An arginine stands among glutamates and histidines on the largely helical surface where an 85-residue minibinder meets its target, a Ppx/GppA phosphatase domain-containing protein from Burkholderiales. Every structure and every effect on binding described here comes from computation, not measurement.

Target sequence: MKKREAAMSPPGTTRLRLEPERTTLAIGTAPEVVIAVGAGDIAARIFRHDPPTSFELEQAIDAVEDALAASGLAHAARGELLIDAALLLGILGLQAEGDRLARDDVEAVFERLASASLGRTGMLAGVPAGRDAAAALLILRECMHHLGFEGVRRVRGG

Starting binder: GDEQLYGEFMLVIRRQVYAHDGNEFPPPLKKALIESIAETRRRLGPDADPDAVEAEVKRRFAERLERYLAGRDPELYRALAEAFA

Co-folded model of the target and the binder:
């Protein structure tokens, strides 16, 4: 069984950038792929509550899924997603350069947000505060599942 | 209201689909949930106790899950049935 280490990312890695109006993926040396959904727009236009309600979370997931489908990217074995996004720095386990989480760890963080959407206070420990951060976490979760990333690693901004 | 219930159920459904390596959400499950809510509301009316509405949606959705999914994807069916038990 091969262990996963922060320095073991294969060539052709993917970097995710979060902007208010869009999300971009830099896959290896290919031209950037634009996913026409941004954390700022979700927070401003879909999340009417903080934390968002379960319905608002589902609406945001639908929007991200539509944008991913429109991007033309298919699910594939993509390995590790590299991020340097301020909105995600509050996630426990991604706070330092080189920190990494498996997809199941990101799912567990998202589950705490989903629990808060049901009115359970205190469930946001380790989840970044605010609707912008919730939107960023949601985008990350959907990208990892729909595109096939098994983990995420914090890298220094470029 | 019914939107909140829809959202709550969808979050659970997506978690189970993703846990079983589903990279796309099957459209029939969303339709099954929508129809279960609509039939429940029709049967119980607009003023029904929210807990009673949720219980009836669970029951109706479980019936639809069995019809659609039990033969097609038994593992996902069992996961969803357990999640909504």
């Amino acid at each position: 069984m091969k262990k996963r280490e922060a320095a073991m990312s294969p060539p052709g890695t993917t970097r995710l950038r979060l902007e208010p109006e869009r999300t971009t993926l830099a896959i290896g040396t290919a031209p950037e792929v634009v996913i026409a959904v941004g954390a700022g727009d979700i927070a401003a236009r879909i999340f009417r509550h903080d934390p968002p309600t379960s319905f608002e979370l589902e609406q945001a997931i639908d929007a991200v899924e539509d944008a991913l489908a429109a991007s033309g990217l298919a699910h594939a074995a993509r390995g590790e997603l590299l991020i340097d996004a301020a909105l995600l720095l509050g996630i426990l386990g991604l706070q330092a350069e080189g920190d990494r989480l498996a997809r199941d760890d990101v799912e567990a963080v998202f589950e705490r947000l989903a629990s808060a959407s049901l009115g359970r206070t205190g469930m946001l420990a380790g989840v970044p505060a605010g609707r912008d951060a919730a939107a960023a976490l949601l985008i990350l979760r959907e990208c990892m599942h729909h595109l096939g990333f098994e983990g995420v690693r914090r890298v220094r901004g470029g | 209201g019914d939107e909140q219930l829809y959202g709550e159920f969808m979050l659970v459904i997506r978690r189970q689909v993703y846990a079983h390596d589903g990279n796309e959400f099957p459209p029939p499950l969303k339709k099954a949930l929508i129809e279960s809510i609509a039939e429940t509301r029709r049967r119980l009316g607009p003023d029904a106790d929210p807990d009673a509405v949720e219980a009836e949606v669970k029951r109706r959705f479980a019936e639809r899950l069995e019809r659609y999914l039990a033969g097609r994807d038994p593992e996902l069916y069992r996961a969803l049935a357990e999640a909504f038990a």

That arginine is the target's R141. Below, residues numbered 30 or lower are the binder's, and higher numbers are the target's. Each mutant is built on the current lead, initially the starting design.

We begin with Q4->Y/Y18->K, both in the binder's first helix. Q4 hydrogen-bonds to target S54, while Y18 lies against R141, E142 and H145 and hydrogen-bonds to E142 and H146. This mutant's predicted binding is far weaker than the current lead's. Y4 rests on L118, and K18 forms a salt bridge with E142 but brings its positive charge close to R141. That repulsion and the lost hydrogen bonds may both contribute.

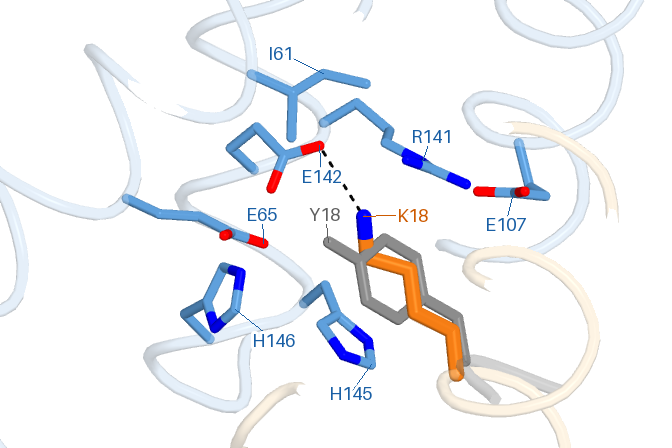
Y18->K near target R141, E142 and H146, with the old side chain gray, the new one orange and target residues blue. The close-ups each come from a single predicted structure, whose polar contacts are dashed; the discussion ignores those that don't recur across predictions.

In L11->K/R14->Y, the first mutation replaces a leucine nestled among target S54, L57, F110 and A114. The second replaces an arginine that lies against E58 and I61 and forms salt bridges with E58, D62 and E65. Compared with the current lead, the pair produces far looser predicted binding. No reliable placement emerges. Putting charge into a greasy patch and withdrawing it from an acidic one could each be responsible.

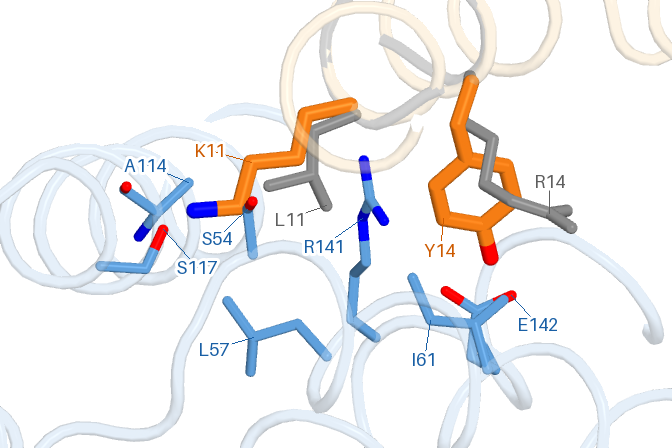
R14->Y/L11->K laid onto the earlier pose, near target L57, I61 and A114.

R14->V/K30->M replaces the same arginine along with K30, a second-helix lysine paired with target D62. The binder with these mutations is predicted to underperform the current lead badly, and its position on the target is uncertain. Both new side chains are nonpolar, which probably leaves the acidic patch without partners.

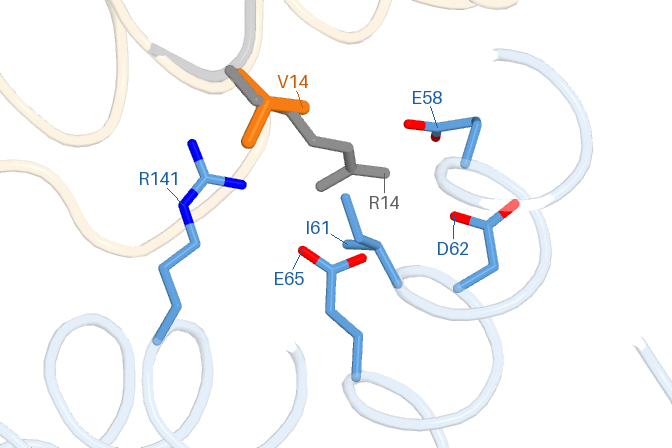
R14->V laid onto the earlier pose, near target E58, D62 and E65.

Y6->K/N23->L changes a tyrosine resting on target F55 and a second-helix asparagine that touches H75 and makes a backbone hydrogen bond with H146. Here the computed binding is stronger than the current lead's, and both mutations are carried forward. K6 finds no stable partner, L23 only grazes H75, H145 and H146, and K30 gains a salt bridge with E58. These contacts do not clearly explain the gain or show which mutation supplies it.

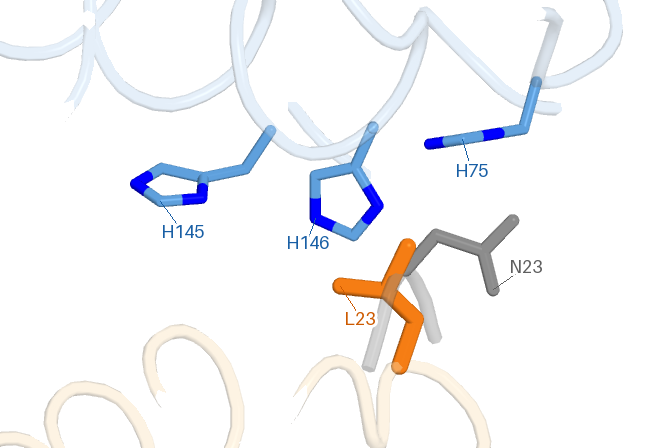
N23->L beside target H75, H145 and H146.

E3->N/G7->I alters the start of the first helix, where E3 leans on target F55 and G7 skims S54, F55 and E58. Relative to the current lead, the result is much looser modelled binding, with no dependable pose. Glycine lets a helix approach closely, so a branched isoleucine may simply not fit, though E3->N could also contribute.

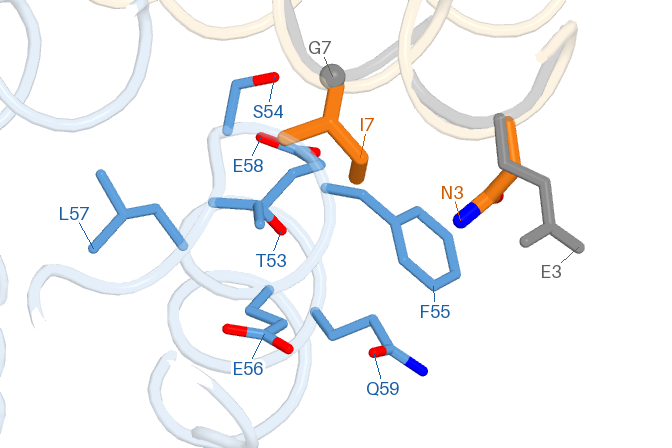
G7->I/E3->N laid onto the earlier pose, near target S54, F55 and E58.

Q4->E/L23->D places acids where Q4 has a backbone hydrogen bond with target S54 and L23 brushes the histidines. This binder is expected to fall far short of the current lead. E4 keeps the bond to S54, binder E8 loses its own, and D23 sits against H75. Either added charge could be unwelcome on this acid-rich target.

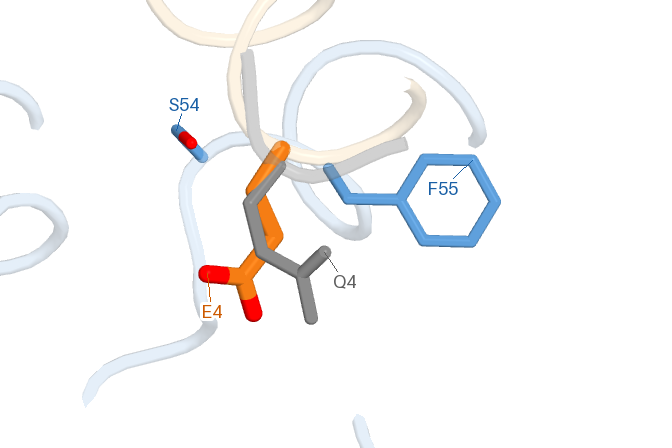
Q4->E beside target S54 and F55.

E3->Q/L23->D pairs the same replacement of the leucine beside the histidines with a change to E3, which touches target F55. Predicted binding is far weaker than that of the current lead. Q3 still touches F55 and D23 again meets H75, while Q4 and E8 lose their backbone bonds to S54. Suspicion falls on the shared aspartate, which may be costly to shield from water.

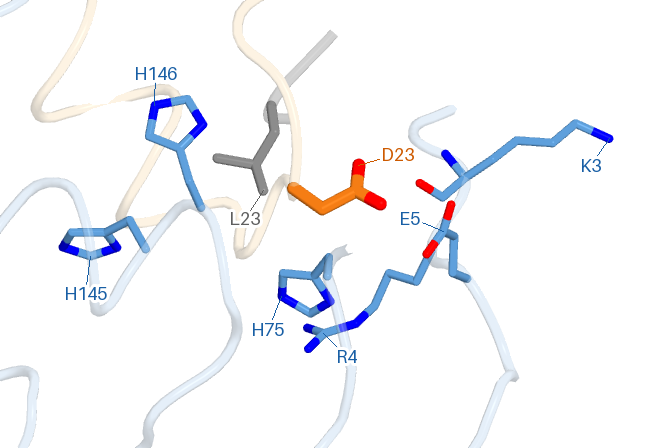
L23->D beside target H75, H145 and H146.

E3->Q/Q4->E changes the residues contacting target F55 and S54 while leaving L23 alone. Compared with the current lead, it produces roughly equivalent predicted binding, so the lead stays. Both contacts survive, as suits side chains of nearly unchanged shape. Because these mutations are tolerated together, L23->D is the likely cause of the previous two losses.

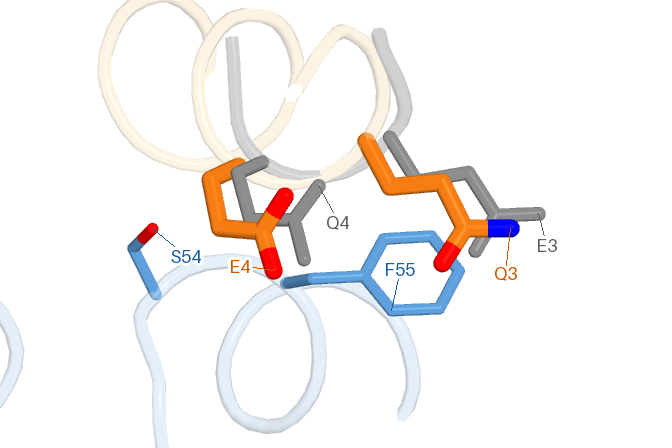
Q4->E/E3->Q beside target S54 and F55.

R14->E/Y18->R reverses the charge facing target E58, D62 and E65 and replaces the tyrosine bonded to E142 and H146. The mutant is predicted to underperform the current lead by a wide margin. E14 pairs with R141 but sits near E58, E65 and E142; R18 pairs with E65 and E142 but sits near R141. Each new attraction comes with repulsion, which plausibly offsets it.

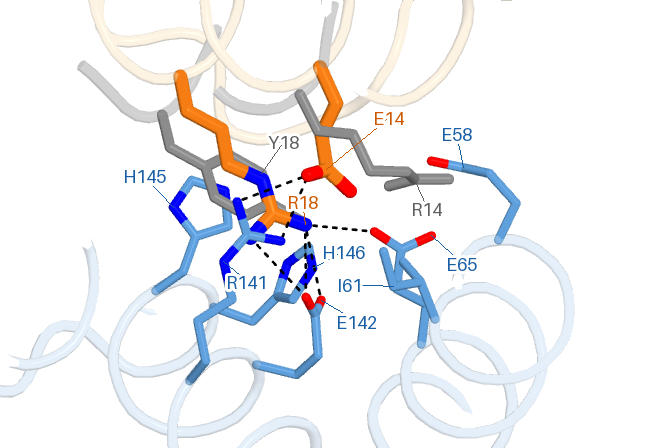
Y18->R/R14->E among target E58, E65, R141 and E142.

In E8->S/Y18->E, the outgoing glutamate touches target L118 and has a backbone bond with S54, and the tyrosine lies along R141, E142 and H145. Modelled binding is much weaker than the current lead's. The binder shifts, S8 hydrogen-bonds to S54, and E18 pairs with R141 while approaching E65 and E142. This mixed-charge site seems to suit neither sign at position 18, although the effect of E8->S cannot be separated out.

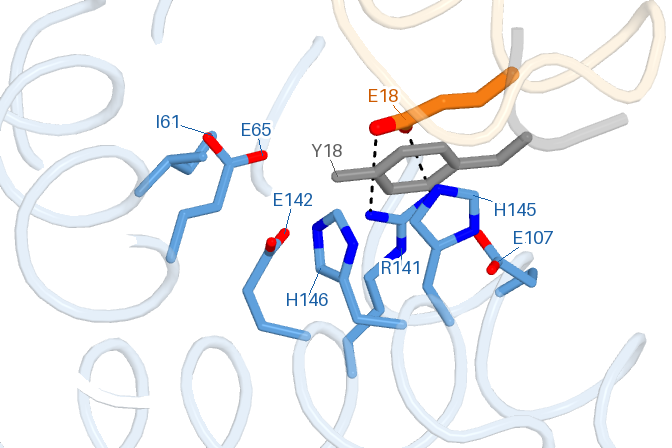
Y18->E near target E65, R141 and E142.

E3->Y/R14->Q enlarges the residue against target F55 and neutralizes the arginine serving E58, D62 and E65. Against the current lead, the pair gives far looser predicted binding, and no trustworthy pose is found. Glutamine can hydrogen-bond but cannot form salt bridges. Every R14 replacement so far accompanies a large loss, suggesting that its charge and reach matter, though each has a companion mutation.

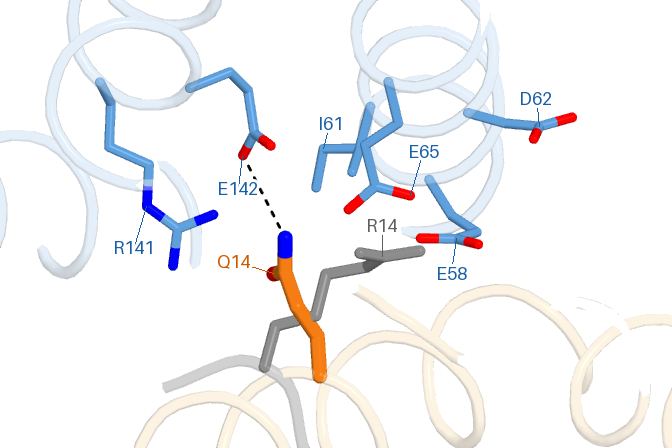
R14->Q near target E58, D62 and E65.

K6->Y/P26->I restores the original tyrosine and replaces a second-helix proline; neither outgoing residue holds a lasting target contact. This binder is predicted to outbind the current lead and takes its place. Y6 settles against target F55 and E58, I26 grazes E65, and R14 regains close packing with E58, although the backbone bonds to S54 and the K30 bridge to E58 disappear. Renewed aromatic contact may help, as may a steadier helix without proline.

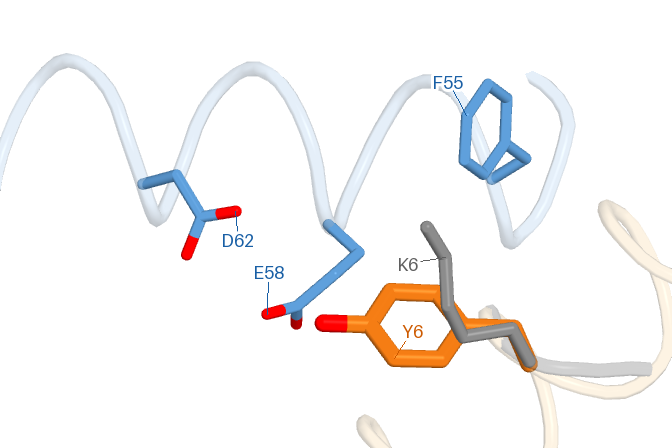
K6->Y beside target F55, E58 and D62.

Q4->Y/D21->Q changes a glutamine that now only skims the target around S54 and L118, and a loop aspartate with no persistent partner. Its computed binding is on par with that of the current lead, which is retained. Y4 makes a backbone bond with S54 and touches L118, while Q21 brushes R103. Both positions appear peripheral, which points to Y18->K as the main problem in the first mutant.

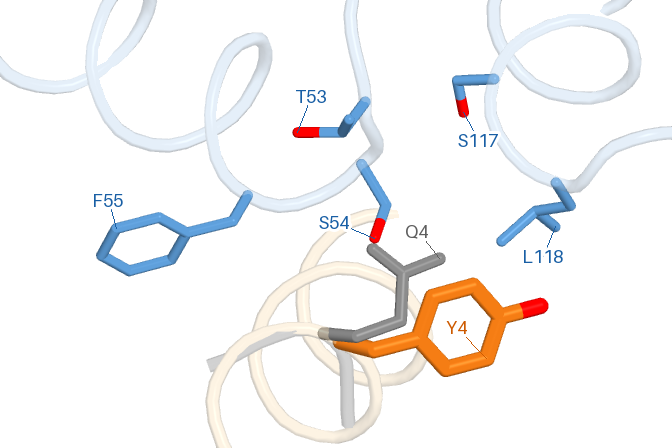
Q4->Y near target S54, S117 and L118.

R15->F/Y18->W replaces an arginine salt-bridged to target E111 and the tyrosine bonded to E142 and H146. Compared with the current lead, these aromatics produce much looser predicted binding. F15 contacts E107, F110, E111 and A114, while W18 lies against R103, E107 and H145, and binder L11 loses F110. The new packing apparently cannot repay the lost polar interactions.

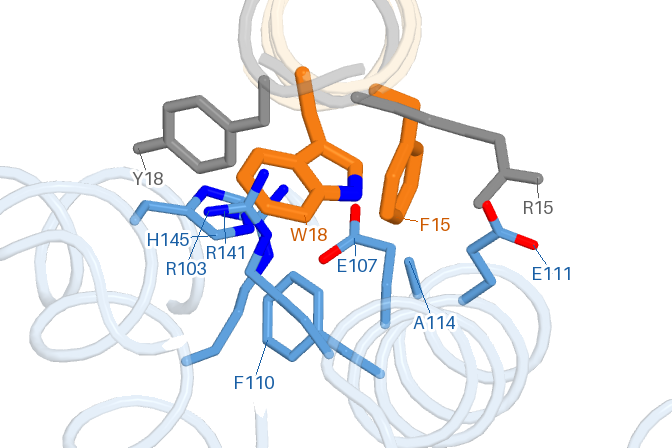
Y18->W/R15->F near target E107, F110, E111 and H145.

Y18->L/L23->S shrinks two residues by the target's histidines: the hydrogen-bonding tyrosine and the leucine now resting on H146. The mutant is expected to trail the current lead by far. The pose moves, L18 meets E107 and H145, S23 has no stable contact, and L11 leaves L57 and F110. Losing support at this end may unseat the first helix.

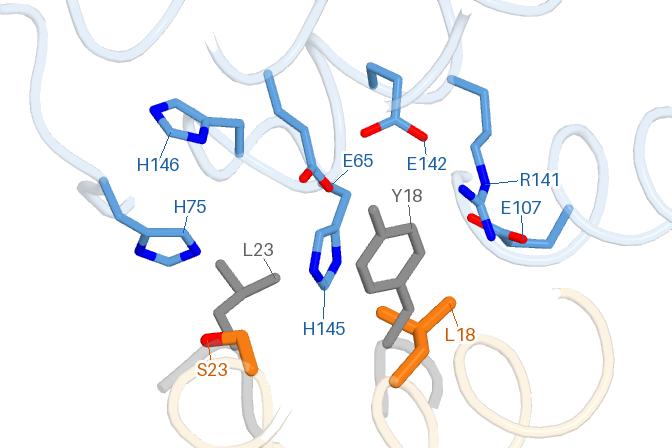
Y18->L/L23->S near target E107, H145 and H146.

Q4->E/Y18->N changes the glutamine skimming target S54 and the tyrosine reaching E142 and H146. Predicted binding is far weaker than the current lead's. E4 makes a backbone bond with S54, and N18 retains only the contact with H145. Since Q4->E was tolerated earlier, the likelier cause is asparagine, which is polar but probably too short to do tyrosine's job.

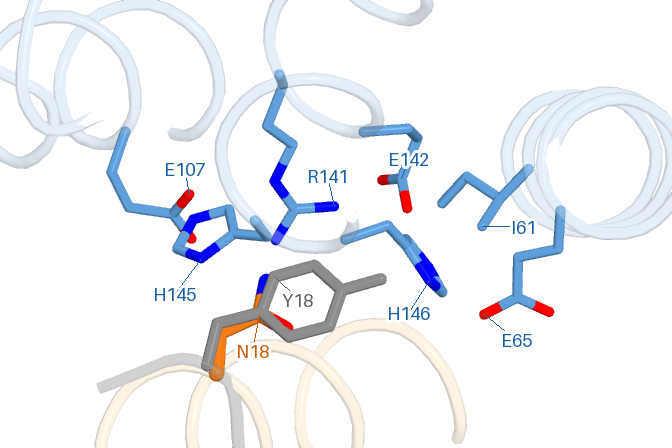
Y18->N near target R141, E142, H145 and H146.

The best design overall is the lead produced by K6->Y/P26->I. With Y6 restored, it differs from the start only by N23->L/P26->I, yet it is predicted to bind far better, with a confidently modelled interface. The light contacts of these two residues do not fully explain that gain.

Final binder: GDEQLYGEFMLVIRRQVYAHDGLEFIPPLKKALIESIAETRRRLGPDADPDAVEAEVKRRFAERLERYLAGRDPELYRALAEAFA

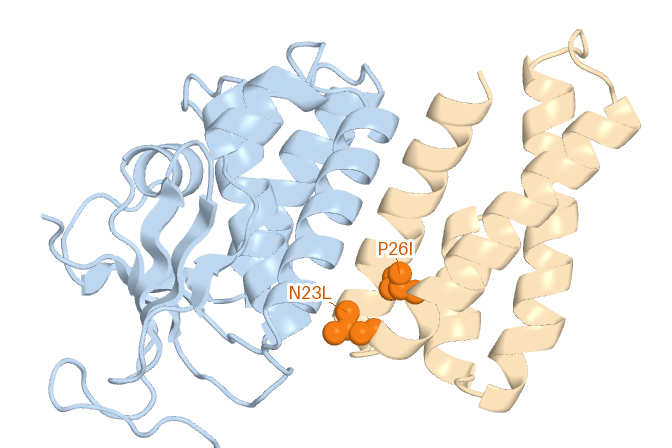
The final complex, with the target pale blue, the binder pale orange and side chains that differ from the start as orange spheres.

For this target, the predictions favor a first helix carrying tyrosine at 18, whose neutral ring lies along R141 and H145 while it hydrogen-bonds to E142 and H146, and arginine at 14, facing E58, D62 and E65. Around these, they favor a hydrophobic L11 against L57 and F110, positive R15 and K30 opposite E111 and D62, and Y6 against F55, with nonpolar L23 and I26 in the second helix. Positions 4 and 21 look permissive, and 3 accepts glutamine. They argue against replacing R14 or Y18, against aspartate at 23 and, more tentatively, against charge at 11 or bulk at 7. Because mutations come in pairs, these preferences remain inferences.